Researcher: The target is the HPI-like protease inhibitor from Punica granatum.

Target sequence: MASIDNPGKSSWPELVGKNGGVAAATIIRENPNVFVEIIPPSVTMITSDYGFNRVRVFVDDCCVVTRVPTIG

Starting minibinder: QFNFNPNNATEEDGRKLIKIIEGLPPPPPEEVADLMKGVVLIIQQGVESEANRKFLRKQIEILREIAEKAPEMAKNIYEFIEIVEDILQ

Computed backbone of the complex, before any changes:
Amino acid sequence: MASIDNPGKSSWPELVGKNGGVAAATIIRENPNVFVEIIPPSVTMITSDYGFNRVRVFVDDCCVVTRVPTIG
Amino acid sequence: QFNFNPNNATEEDGRKLIKIIEGLPPPPPEEVADLMKGVVLIIQQGVESEANRKFLRKQIEILREIAEKAPEMAKNIYEFIEIVEDILQ
């Protein structure tokens, strides 16, 4: 019996160091309720708000994930 | 699994790309399929962004390297790359 108090995964520390595209696909597969934004290093302006169904994936110039992807 | 809702010209291209992923010789390495799905996701974010274009070019380079080492998938991967390159033109 599915429980309403069992929310989906909200943090992916294991994805640091992975390819950003692979990370994005993994996040959506593991929590289909979120959408993913890839944040390359050339993007300098992002909002400081909280997105309930948003996961930002920060990557370096080699498309490698540099921060723990987290709902926010 | 993807909420694919692109505007305008990218909707048809997105469907073509997904079809190629689904047509990979079974069973595809999950990492390759995931890399290709990530490309579709970035295209949905918008290809007019220079940051996203640069990211897509790097992913294409990775896919070319995979195709060189995996002849069983090479045709599918090169077809995928051609569509992405057309999108970036």
């Amino acid at each position: 019996m599915a429980s309403i108090d069992n929310p989906g995964k909200s943090s992916w520390p294991e994805l640091v160091g992975k390819n950003g595209g692979v990370a994005a696909a993994t996040i959506i597969r593991e929590n289909p309720n979120v959408f993913v934004e890839i944040i390359p290093p050339s993007v300098t302006m992002i909002t400081s708000d909280y997105g309930f169904n948003r996961v930002r994936v920060f990557v370096d110039d080699c498309c490698v994930v540099t921060r723990v992807p987290t709902i926010g | 699994q993807f909420n694919f809702n692109p505007n305008n010209a990218t909707e048809e291209d997105g469907r073509k790309l997904i079809k190629i992923i689904e047509g990979l010789p079974p069973p595809p390495p999950e990492e390759v399929a995931d890399l290709m799905k990530g490309v579709v996701l970035i295209i949905q974010q918008g290809v007019e962004s220079e940051a996203n274009r640069k990211f897509l070019r790097k992913q294409i380079e990775i896919l070319r390297e995979i195709a060189e080492k995996a002849p069983e998938m090479a045709k599918n991967i090169y077809e995928f790359i051609e569509i992405v390159e057309d999108i970036l033109q």

Every structure and binding outcome here comes from computation, not measurement.

What does F to R at binder position 55 do?

Modeller: It scores far below the start. Binder F55 rests against target G20, V59 and C63, whereas arginine yields no reliable pose. That largely nonpolar patch probably suits a ring better than a charge.

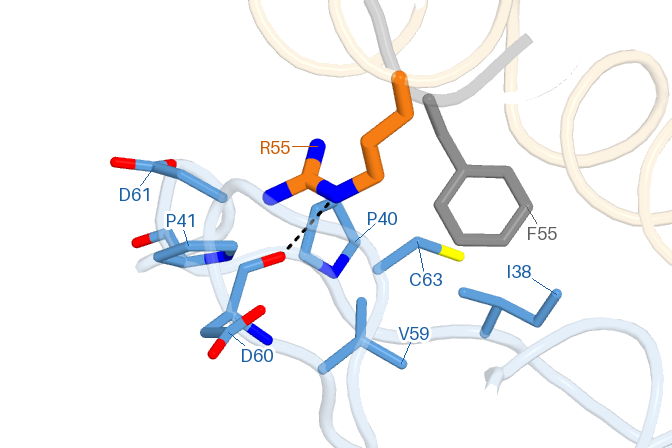
F to R at position 55, old side chain gray and new orange, with target residues including I38, V59 and C63 in blue. Each close-up shows one of several predicted models, with close polar atoms joined by dashes; the description keeps to bonds found in a majority of the models.

Researcher: What about D to V at position 34, Q to K at 45 and F to Y at 55?

Modeller: Together they are predicted to be very harmful. The binding arrangement becomes uncertain. Originally, binder D34 forms a salt bridge with target R29, Q45 hydrogen-bonds to target I38's backbone, and F55 covers the nonpolar patch. Disturbing any could matter.

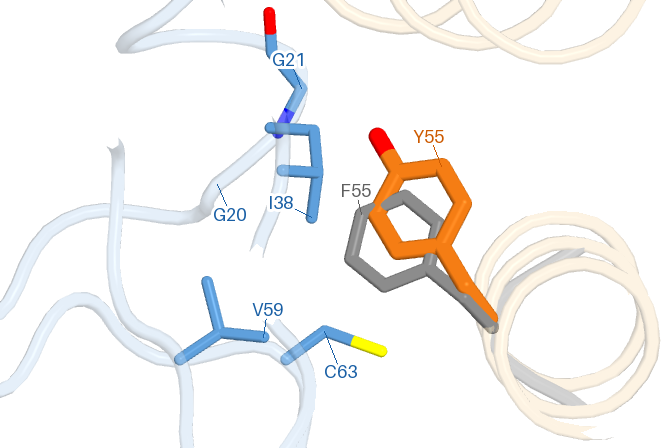
F to Y at position 55, overlaid on the earlier pose, near target G20, V59 and C63.

Researcher: And K to R at position 58?

Modeller: It is predicted to be harmless, without improving the baseline. Both long, positive side chains lie against target C63.

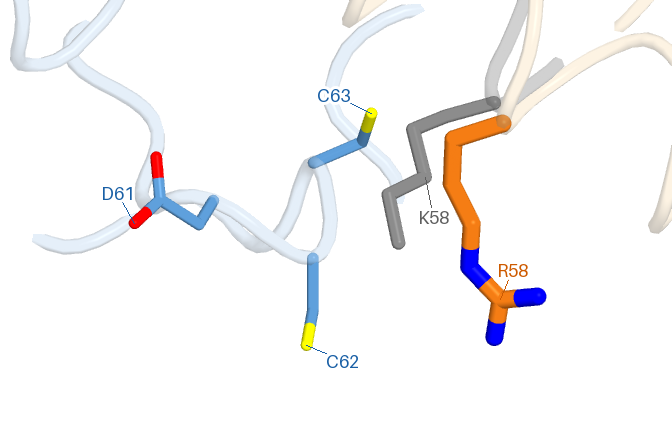
K to R at position 58, beside target D61, C62 and C63.

Researcher: Q to N at position 59?

Modeller: This scores about level, so the baseline stays. The shorter amide loses contact with target C63 but keeps its hydrogen bond to target N19.

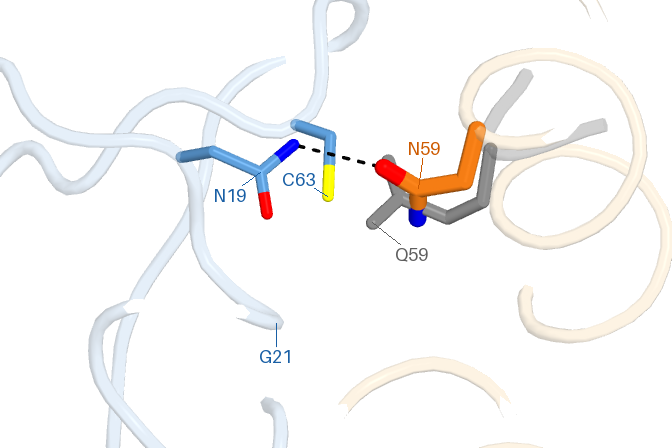
Q to N at position 59, near target N19, G21 and C63.

Researcher: F to H at position 2, with I to E at 42?

Modeller: The pair is predicted to be harmless, but is not kept. Position 2 makes no lasting target contact, and glutamate touches target I38 as isoleucine does, perhaps through its methylene groups.

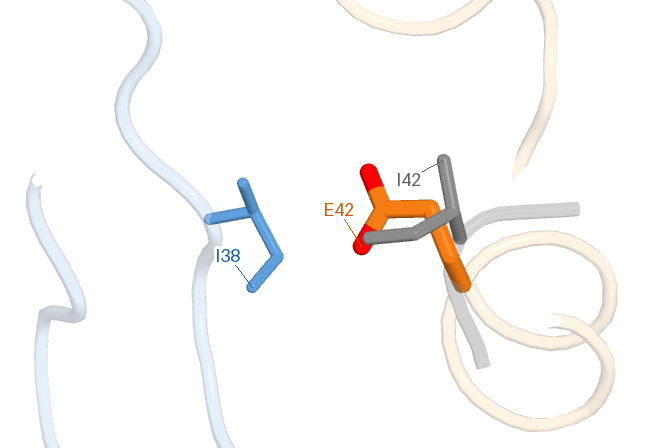
I to E at position 42, beside target I38.

Researcher: Q to E at position 59?

Modeller: This candidate is far superior by the score and becomes the baseline. Glutamate keeps the contacts with target N19 and C63 and adds a hydrogen bond to target G21's backbone. Its charged carboxylate plausibly accepts that bond better than either amide.

Elsewhere, binder L35 meets target N19 and binder I62 meets target C63. Binder Q45 gains a bond to target V36's backbone while leaving target E37.

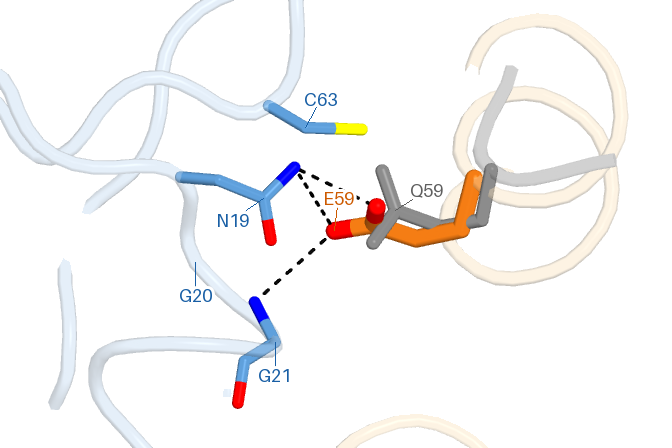
Q to E at position 59, near target N19, G21 and C63.

Researcher: I to F at position 42, Q to K at 45 and E to Q at 59?

Modeller: That scores far below the baseline, with no dependable pose. It removes the carboxylate bonded to target G21, a likely cost, but also alters the side chains meeting target I38 and V36.

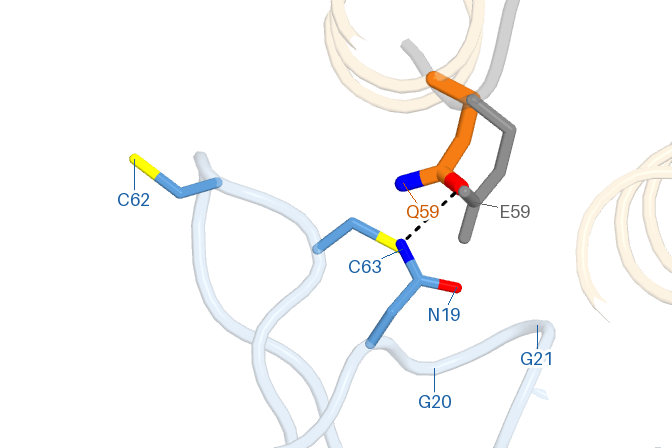
E to Q at position 59, near target N19, G21 and C63.

Researcher: D to V at position 34, G to V at 38 and F to M at 55?

Modeller: These are predicted to be very harmful, leaving the binder's placement unresolved. Binder G38 grazes target G21, A24 and A25, so valine may crowd them. The acid facing target R29 and the aromatic ring also go, so blame cannot be assigned.

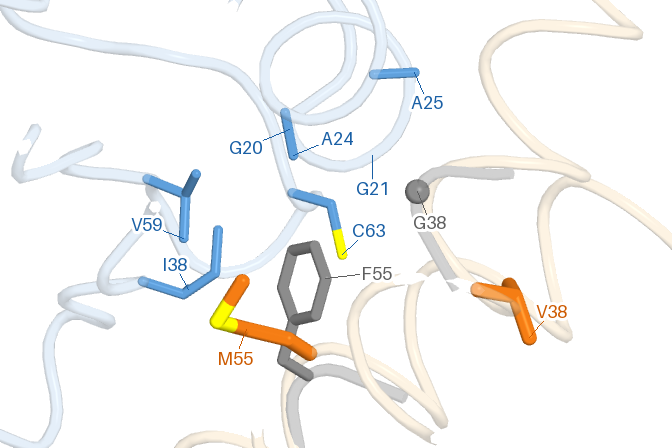
F to M at position 55 and G to V at 38, overlaid on the earlier pose, near target G21, A24 and I38.

Researcher: L to Y at position 35?

Modeller: It is far inferior by the score. Leucine lies against target N19, while tyrosine gives no trustworthy pose. Its rigid ring may be too bulky there.

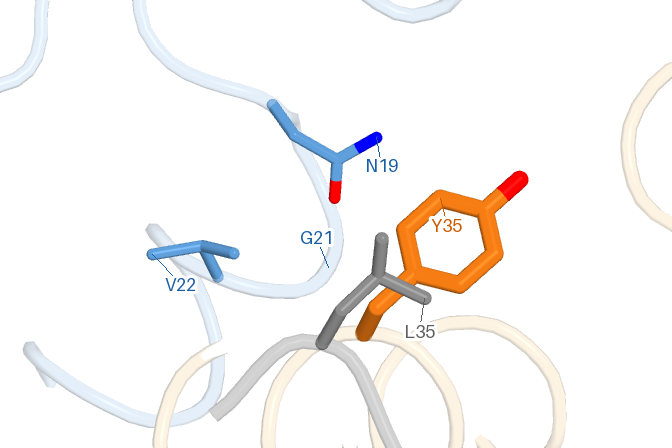
L to Y at position 35, beside target N19, G21 and V22.

Researcher: L to T at position 35, L to F at 41 and Q to V at 45?

Modeller: This candidate scores far below the baseline, and the binder shifts. Threonine only brushes target N19, phenylalanine loses leucine's contacts with target A24 and I28, and valine touches target I28 instead of bonding to target V36. New hydrogen bonds to target E37 and I38 apparently cannot offset the losses, which include the target R29 salt bridge and target G21 bond.

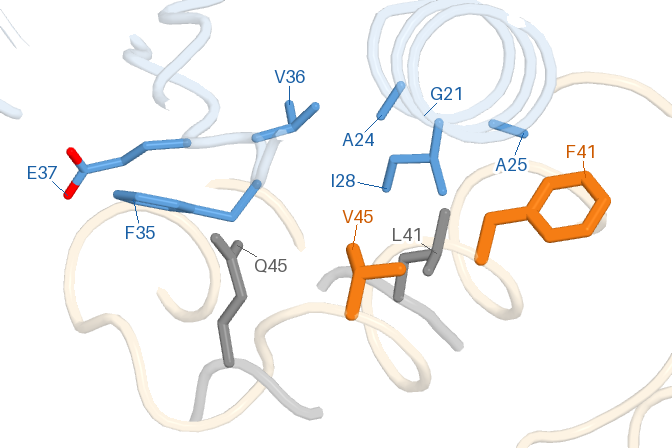
L to F at position 41 and Q to V at 45, near target A25, I28 and V36.

Researcher: D to N at position 34, with E to D at 48?

Modeller: The pair is predicted to be very harmful. Neutral asparagine still touches target V22 but loses target A25 and the salt bridge to target R29. Position 48 makes no steady contact, so 34 is the likelier cause, though it is not isolated.

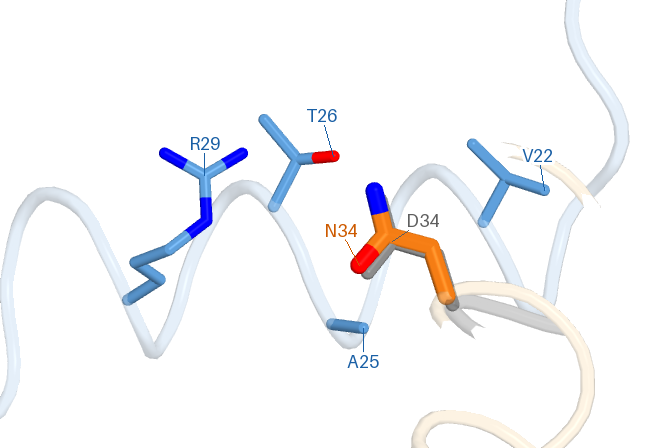
D to N at position 34, near target V22, A25 and R29.

Researcher: L to M at position 35, with S to N at 49?

Modeller: This scores above the baseline, and both substitutions carry forward. Methionine meets target N19 as leucine does, and neither residue at 49 holds a steady contact here. The contacts don't explain the gain.

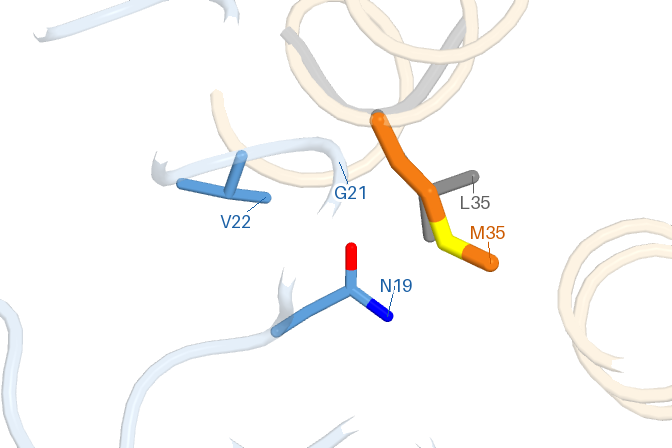
L to M at position 35, beside target N19, G21 and V22.

Researcher: Q to Y at position 45, A to M at 51 and E to N at 59?

Modeller: By the score it is far inferior, and no clear pose emerges. The side chains bonding to the backbone of target V36 and G21 are both replaced, and methionine may crowd target P40 where alanine fits.

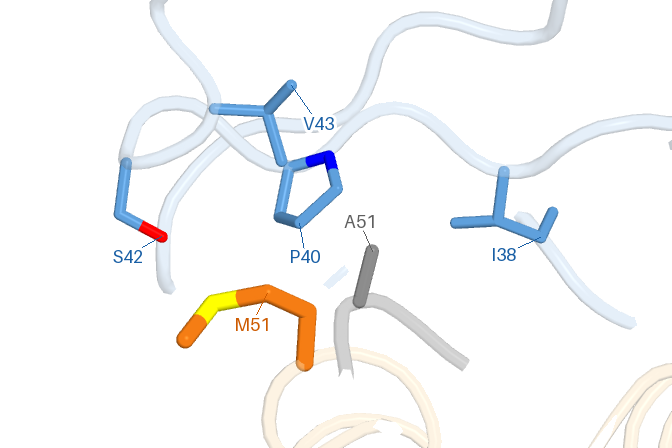
A to M at position 51, near target P40, S42 and V43.

Researcher: M to L at position 35, E to Q at 59 and I to V at 62?

Modeller: That scores far below the baseline. Glutamine keeps the bond to target N19 but loses target G21 and C63. Leucine only skims the target, and valine withdraws from target C63. The earlier single substitution suggests that losing glutamate matters most.

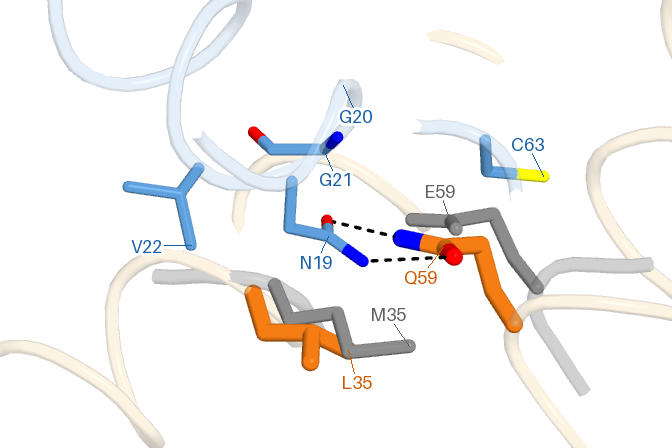
E to Q at position 59 and M to L at 35, near target N19, G21 and C63.

Researcher: E to R at position 22, K to E at 37 and I to V at 62?

Modeller: The set is predicted to be harmless, and the baseline stands. Position 22 stays out of steady contact. Binder E37 and M35 gain packing against target A25 and V22 respectively, perhaps balancing the loss of target C63 by binder positions 58 and 62.

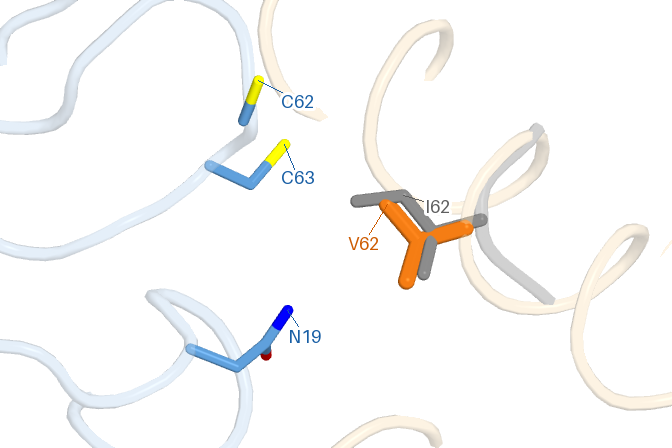
I to V at position 62, near target N19, C62 and C63.

Researcher: M to F at position 35, K to L at 54 and F to Q at 55?

Modeller: This is far inferior by the score, with no convincing pose. Binder K54 hardly reaches target S42, so suspicion falls on adding a ring beside target N19 and putting polar glutamine on the nonpolar patch.

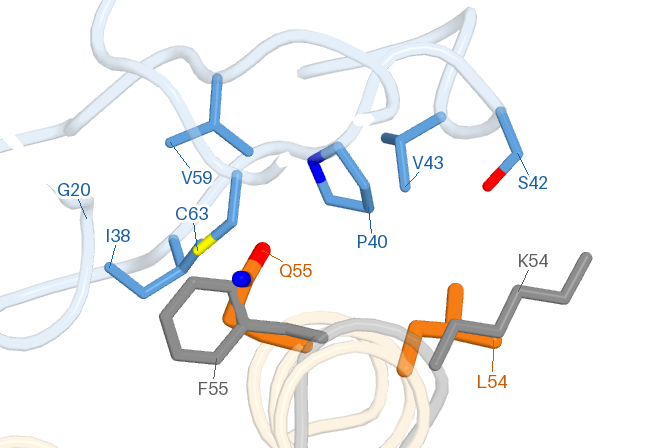
F to Q at position 55 and K to L at 54, near target I38, S42 and V59.

Researcher: V to L at position 47, K to A at 54 and K to M at 58?

Modeller: This candidate is superior by the score and becomes the baseline. Methionine keeps lysine's contact with target C63 and adds target P40 and D61. Alanine only grazes the target, and position 47 has no steady contact. Binder I42 gains target A24 and V36, and binder Q45 gains target F35.

Broader packing may explain the gain, though no substitution is isolated. It comes despite binder D34 losing its salt bridge, binder A51 leaving target P40 and binder F55 leaving target V59.

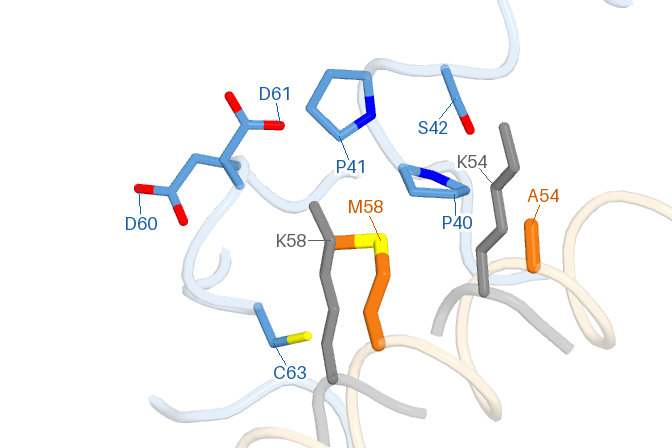
K to M at position 58 and K to A at 54, near target P40, D61 and C63.

Researcher: Which design is best overall?

Modeller: That last candidate, which scores far above the start and has a confidently predicted interface. It carries M35, L47, N49, A54, M58 and E59.

Final sequence: QFNFNPNNATEEDGRKLIKIIEGLPPPPPEEVADMMKGVVLIIQQGLENEANRAFLRMEIEILREIAEKAPEMAKNIYEFIEIVEDILQ

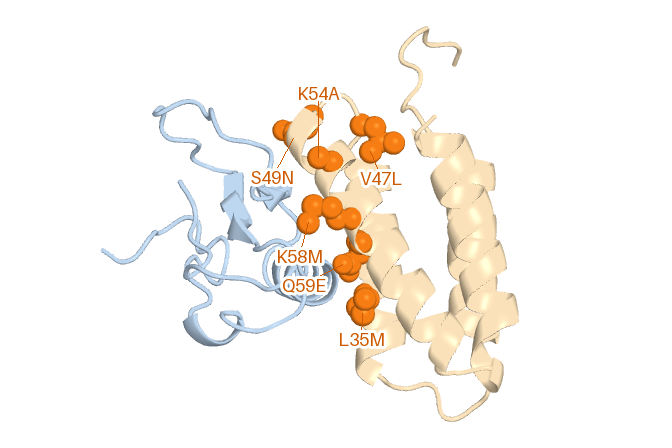
The final complex, target pale blue and binder pale orange, with side chains that differ from the start as orange spheres.

Researcher: What does this target want from a binder?

Modeller: The predictions most clearly favor glutamate at binder position 59, bonding to target N19 and the backbone of target G21, and phenylalanine at 55, covering target G20, G21, I38 and C63.

Around these, they favor nonpolar packing from binder M35, L41, I42, A51, M58 and I62, with some latitude at 42, 58 and 62. Binder amides supply further hydrogen bonds: Q45 and N52 to the target's strand backbone, and N49, in the final model, to target E37. Aspartate at 34 looks worth keeping, although its salt bridge appears dispensable.

They disfavor arginine at 55, an aromatic ring at 35 and a neutral amide in place of E59. On weaker evidence from combined substitutions, they also disfavor other replacements of F55, replacing Q45, and adding bulk at binder positions 38, 41 or 51.